Designing a nanobody against a glucose-specific EIIA protein

The most distinctive residue of this site is a histidine, set on a strand with a second histidine and several hydrophobic side chains nearby. It belongs to the glucose-specific EIIA component of the phosphotransferase system from Succinivibrionaceae, and the binder is a nanobody of 118 residues. Every structure and binding outcome here is computed, and none has been measured.

Target sequence: MGFLDKLLGKKAVEPIQIFAPLNGAILERQEIPDPTFSDEVLGPTLCFKPEGDDQTIYAPCDGVISQIFKTAHAVTITSKDKVEILIHVGINTVDLKGQGFEAYVHDDQEVKAGQPLIRFDSKVIADAGLCGYVPFVILNASDYATCQFVTPQPITTKDVVCTLTAKEE

Starting nanobody: EVQLVESGGGLVQAGGSLRLSCAASGSIDGLYIMRWYRQAPGKQRELVASISSSGSTNYVDSVKGRFTISRDNAENTLYLQMNSLKPEDTAVYYCWDMLTEDDVSPYWGQGTQVTVSS

Numbering runs sequentially along each chain and follows no antibody scheme. In the starting model, the binder's CDR3 reaches the target's two histidines, His73 and His88, and lies against its Val41, Leu42, Phe69 and Leu86. CDR1 meets the target's Ser66, Thr76 and Leu139, while CDR2 meets Glu84, Ser142 and Asp143. Each mutant is made from the best design so far, the current lead, and compared with it. Mutations are always in the binder.

It would seem that T100R leaves predicted affinity for the target much lower. The binder's Thr100, in CDR3, hydrogen bonds to the target's Gln67 through both backbone and side chain, and rests against Phe69. With arginine there, no reliable complex emerges. A long, charged side chain plausibly cannot fit where a small hydroxyl-bearing one sits so closely. The starting design remains the current lead.

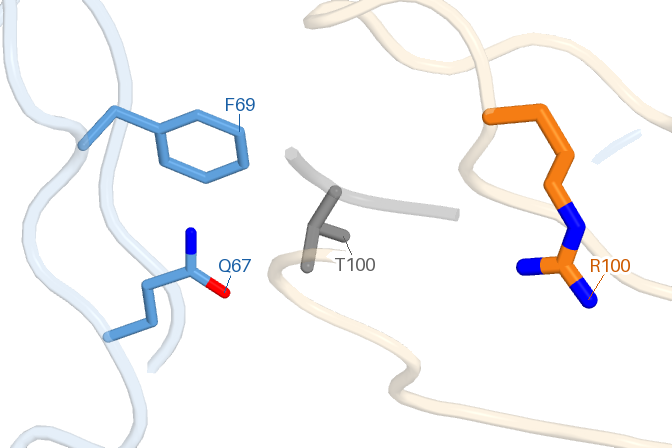
T100R laid onto the earlier design's pose near the target's Gln67 and Phe69, with the old side chain gray, the new one orange and target residues blue. Throughout, dashed lines are the polar contacts of just the one model drawn; some don't hold up in repeat predictions, and the text doesn't count them.

The W96K+D102T mutant probably binds the target worse, by prediction. In CDR3, Trp96 lies against the target's Leu42, whereas lysine only grazes Val41. Position 102 skims the target as either aspartate or threonine. Elsewhere, binder Val104 gains the target's Phe37, but Met98 loses Leu139, and CDR2 loses hydrogen bonds to Glu84 and Ser142. A charge replacing an aromatic ring on a hydrophobic patch is the natural suspect, though the pair cannot be separated here. Neither mutation is kept.

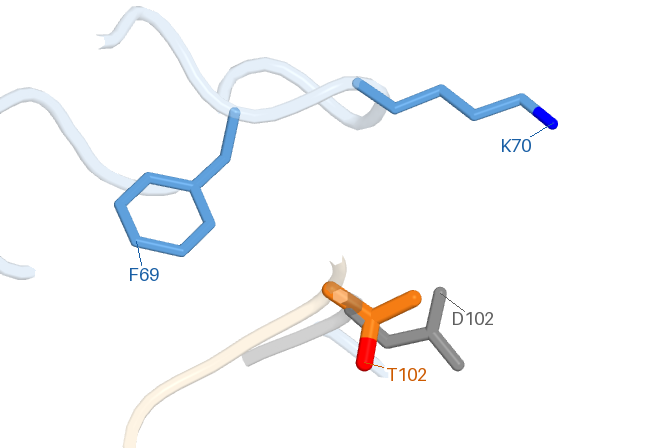
D102T beside the target's Phe69 and Lys70.

With P106V, the binder is predicted to hold the target more firmly. Pro106, late in CDR3, touches the target's Thr36, Val41 and Leu42, and valine retains only Val41 and Leu42. Binder Asp103 now also packs against His88, while Ser52 loses its hydrogen bond to Glu84. These contacts do not clearly explain the gain. Perhaps valine keeps the hydrophobic character while freeing the backbone from proline's ring, letting the loop settle. This mutant becomes the current lead.

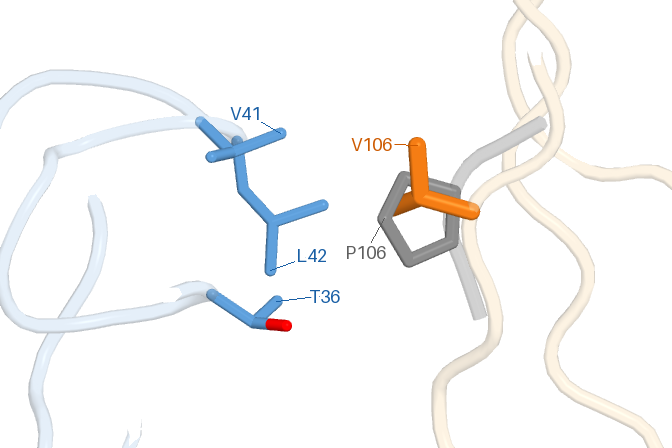
P106V with the target's Thr36, Val41 and Leu42.

The model suggests that W96D leaves affinity far lower than before. In the current lead, Trp96 covers the target's Val41 and Leu42, and with aspartate the binder has no dependable placement. A short carboxylate offers little nonpolar surface and is costly to remove from water. Together with the lysine mutant, this suggests that the patch needs hydrophobic cover. Trp96 stays.

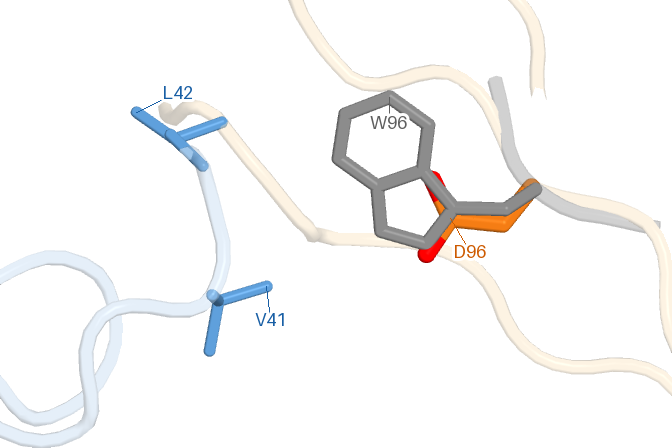
W96D laid onto the earlier design's pose, next to the target's Val41 and Leu42.

The likely effect of D103Y+V104E is that predicted binding gets much weaker. The binder's Asp103 hydrogen bonds to the target's His73 and His88 and packs against both, as well as Val94. Its neighbor Val104 nestles against the target's Leu42, Phe69 and Leu86. The mutant yields no trustworthy complex. It puts a bulky ring where a compact acceptor meets the histidines, and a charge where the surface is greasy. Either could be responsible, and both are dropped.

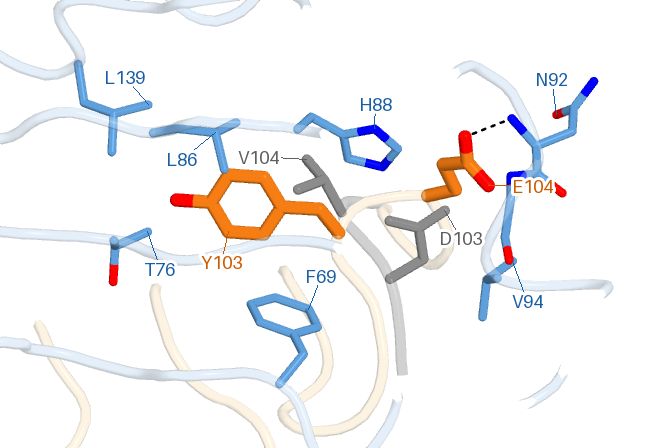
D103Y+V104E among target residues including Phe69, Leu86, His88 and Val94.

It would seem that T100N+D103V leaves computed affinity far lower. Again the binder cannot be placed with confidence. Valine's side chain cannot hydrogen bond to the target's histidines as Asp103 does. Asparagine is polar, but lacks the branched shape with which Thr100 meets the target's Gln67 and Phe69. The loss cannot be assigned to one of them, and the current lead stands.

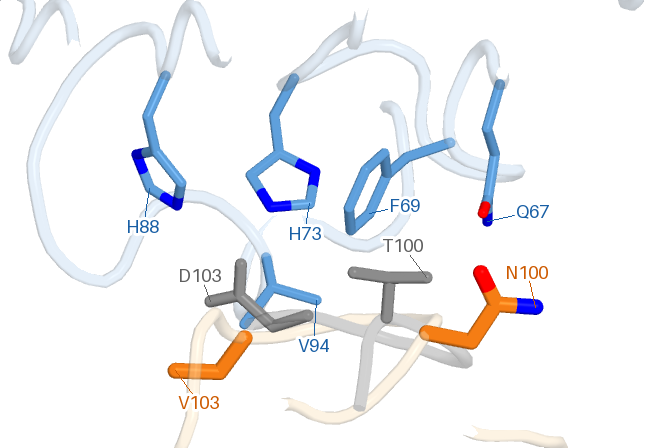
T100N+D103V with the target's Gln67, Phe69, His73, His88 and Val94.

The S53K+N58S mutant is expected to bind the target better. Both mutations lie in CDR2. Ser53 has no persistent target contact by this stage, and neither does the lysine. Asn58 hydrogen bonds to the target's Ser142 and Lys167 and leans on Asp143; serine gives up those bonds and makes one to Asp143. A hydroxyl suits a carboxylate partner, and the lysine might favor nearby acidic surface, but this mutant isolates neither effect. Both are carried into the new current lead.

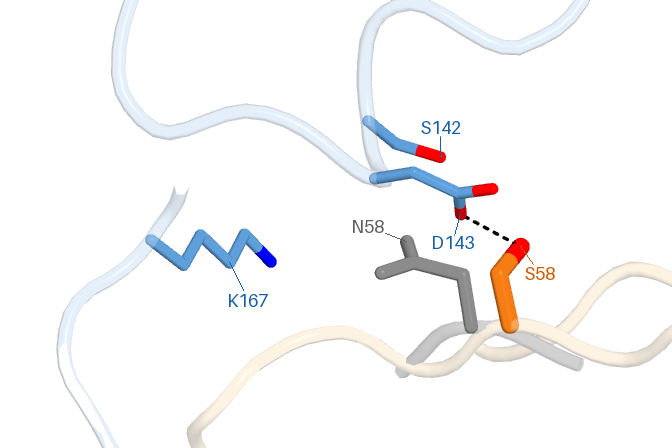
N58S with the target's Ser142, Asp143 and Lys167.

With I33R, the modelled binder holds the target about as firmly. Ile33, in CDR1, rests on the target's Leu139, while arginine forms a salt bridge with Glu84 instead. The ion pair presumably just repays the lost hydrophobic contact and the cost of shedding water, so an attractive new interaction need not be a net gain. Ile33 is retained.

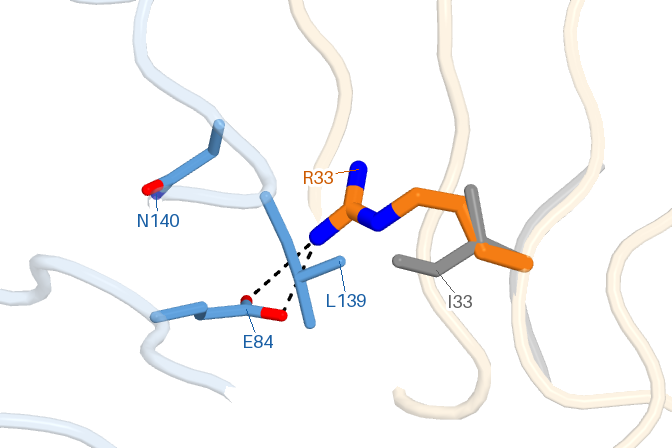
I33R with the target's Glu84, Leu139 and Asn140.

The model suggests that S54F leaves affinity higher than before. Ser54, in CDR2, hydrogen bonds to the target's Glu84 in the starting design, but has no lasting partner in the current lead. Phenylalanine reaches the target's Ser66 and packs against it. The ring probably adds buried surface at a position with little to lose. Phe54 joins the current lead.

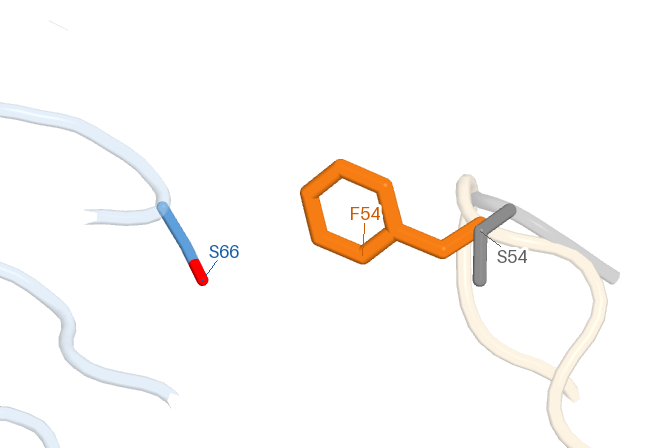
S54F beside the target's Ser66.

The likely effect of Y32H is that computed binding gets much weaker. Tyr32, in CDR1, both packs against the target's Thr76 and hydrogen bonds to it, whereas histidine finds no stable contact. A salt bridge that the current lead has acquired, between its framework Asp61 and the target's Lys167, also disappears. Histidine is aromatic and polar, but seemingly too short to do tyrosine's job. The mutation is discarded.

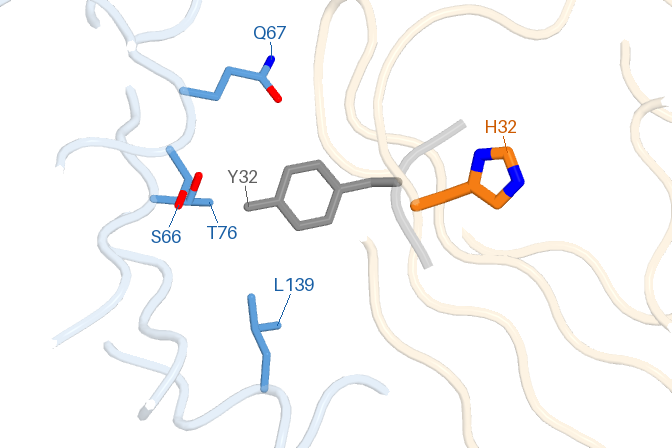
Y32H with the target's Ser66, Gln67, Thr76 and Leu139.

It would seem that M98I+T100S leaves predicted affinity much lower. Met98, in CDR3, spans the target's Leu42 and Leu139, and Thr100 engages Gln67 and Phe69. The mutations look conservative, yet no convincing complex forms. Isoleucine branches near the backbone and lacks methionine's flexible reach, while serine keeps threonine's hydroxyl but loses its methyl group. Either or both may spoil a close fit, and neither is kept.

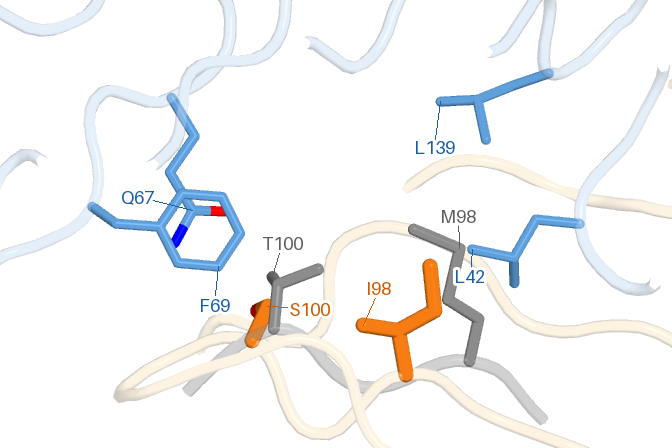
M98I+T100S with the target's Leu42, Gln67, Phe69 and Leu139.

The D102E mutant probably binds about equally well in the model. Aspartate and glutamate at this CDR3 position both just brush the target's Phe69, Thr71, His73 and Val94. The charge is unchanged, and the extra length apparently finds nothing to grip. Asp102 stays.

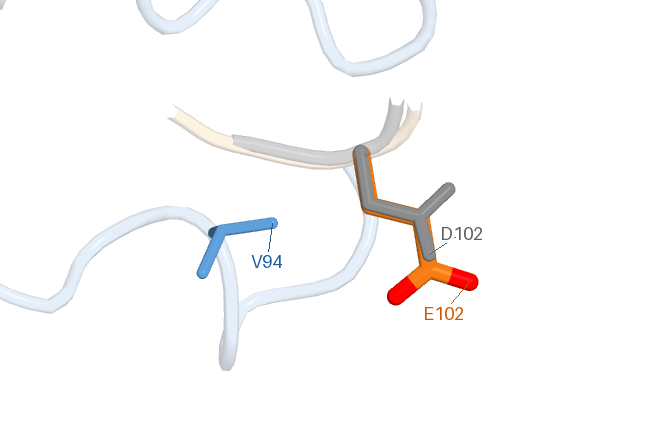
D102E near the target's Val94.

With S105H, the binder is expected to hold the target just as firmly. Neither serine nor histidine makes a consistent target contact, although this CDR3 position lies between two that do. The side chain presumably points away from the interface, and the current lead is unchanged.

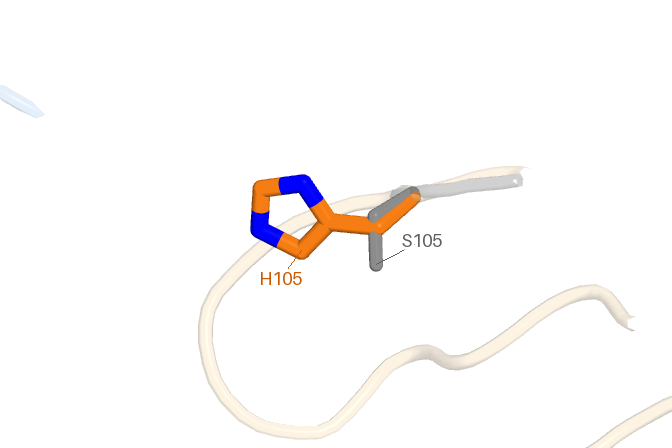
S105H, with no target residue close enough to be drawn.

The model suggests that D103Q+V104S leaves affinity far lower than before. Glutamine keeps none of Asp103's hold on the target's histidines and Val94. Serine leaves Val104's hydrophobic partners and hydrogen bonds to the target's Asn92. The whole binder shifts: its Tyr32 gains Ser66 and its Tyr37 gains Val41, but the Tyr32 bond to Thr76, the Phe54 contact with Ser66 and the Ser58 bond to Asp143 are lost. Positions 103 and 104 together appear to set the binder's placement, and both mutations are dropped.

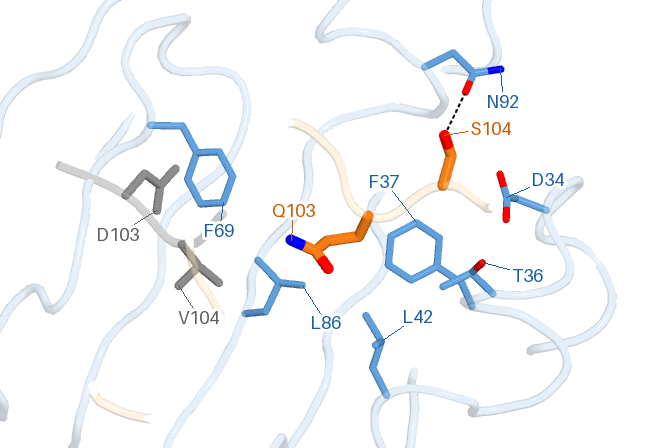
D103Q+V104S, with the old binder laid onto the new pose, among target residues including Leu42, Phe69, Leu86 and Asn92.

The likely effect of Y32F+F54Y is that predicted binding gets weaker. One ring loses a hydroxyl and the other gains one. Phe32 no longer engages the target's Thr76 and only grazes Leu139, while Tyr54 makes just glancing contact with Ser66. Binder Ser58 gains packing on Asp143, evidently not enough to compensate. The lost Thr76 bond fits the histidine result, though position 54 may share the blame. The current lead stands.

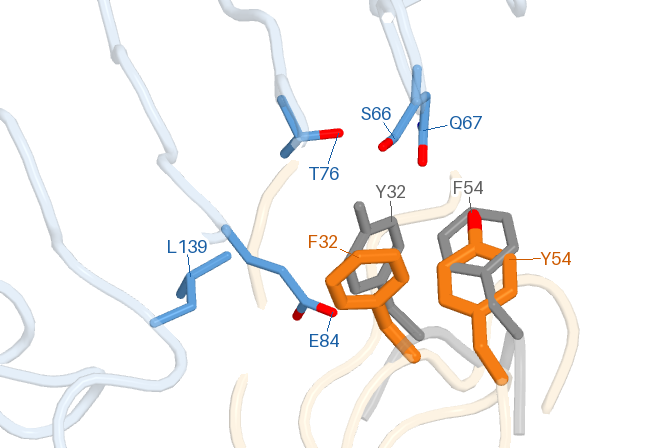
Y32F+F54Y with the target's Ser66, Gln67, Thr76, Glu84 and Leu139.

It would seem that K53Q leaves computed affinity lower. Lys53, in CDR2, only brushes the target's Gln67, and glutamine has no steady partner. So faint a contact hardly explains the drop. Positive charge may help at longer range, which would also fit the earlier gain when lysine replaced serine alongside N58S. Lys53 is retained.

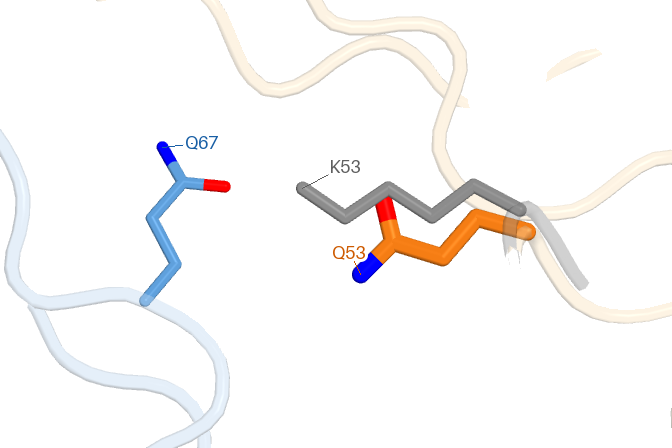
K53Q near the target's Gln67.

The Y32E mutant is predicted to bind the target far worse. Glutamate loses both the packing and the hydrogen bond of Tyr32 on the target's Thr76, and merely skims Gln67. Binder Val106 picks up Leu42, but Phe54 leaves Ser66 and the Asp61 salt bridge to Lys167 breaks. As with histidine and phenylalanine, the inference is that this spot needs a ring and a far-reaching hydroxyl together. Tyr32 stays.

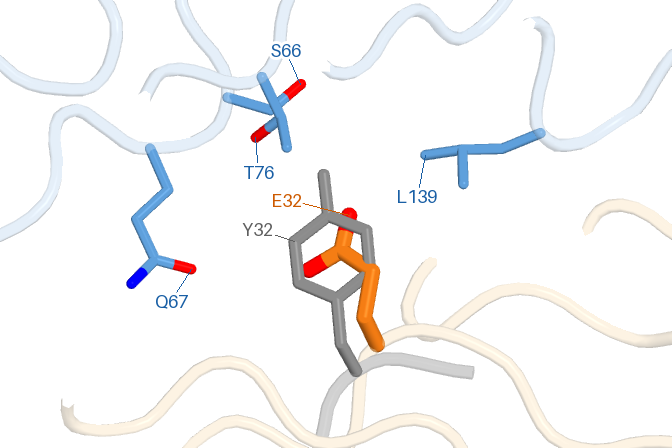
Y32E with the target's Ser66, Gln67, Thr76 and Leu139.

The best design overall carries S53K+S54F+N58S+P106V. It is predicted to bind far better than the start, and its interface is modelled with confidence.

Final nanobody: EVQLVESGGGLVQAGGSLRLSCAASGSIDGLYIMRWYRQAPGKQRELVASISKFGSTSYVDSVKGRFTISRDNAENTLYLQMNSLKPEDTAVYYCWDMLTEDDVSVYWGQGTQVTVSS

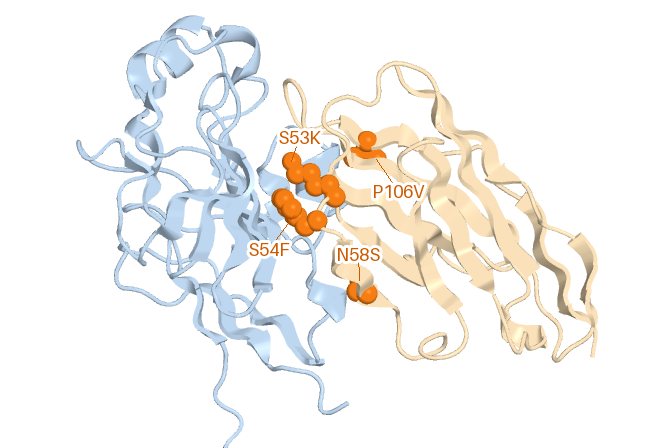
The whole final complex, with the target pale blue, the binder pale orange and side chains that differ from the start as orange spheres.

For this target, the predictions favor a CDR3 that covers the hydrophobic patch and satisfies the polar groups beside it. That means a large aromatic at binder position 96 over the target's Val41 and Leu42, a flexible nonpolar chain at 98 reaching Leu42 and Leu139, and compact hydrophobic residues at 104 and 106. It also means threonine at 100 for the target's Gln67 and Phe69, and aspartate at 103 for His73 and His88. The evidence for 98, 103 and 104 comes only from paired mutations.

Outside CDR3, the predictions favor tyrosine at binder position 32 against the target's Thr76, phenylalanine at 54 against Ser66, lysine at 53 and, less certainly, serine at 58 for Asp143. Binder Arg35 and Asp61 also contact the target, through the backbone of Leu42 and Leu139 and through Lys167 respectively, but are untested. Positions 33, 102 and 105 each tolerate the single substitution tried, without gain. What the predictions disfavor is charge on the hydrophobic patch, a bulky residue at 100, losing the carboxylate at 103, and assuming that a similar-looking residue can stand in at a closely fitted position.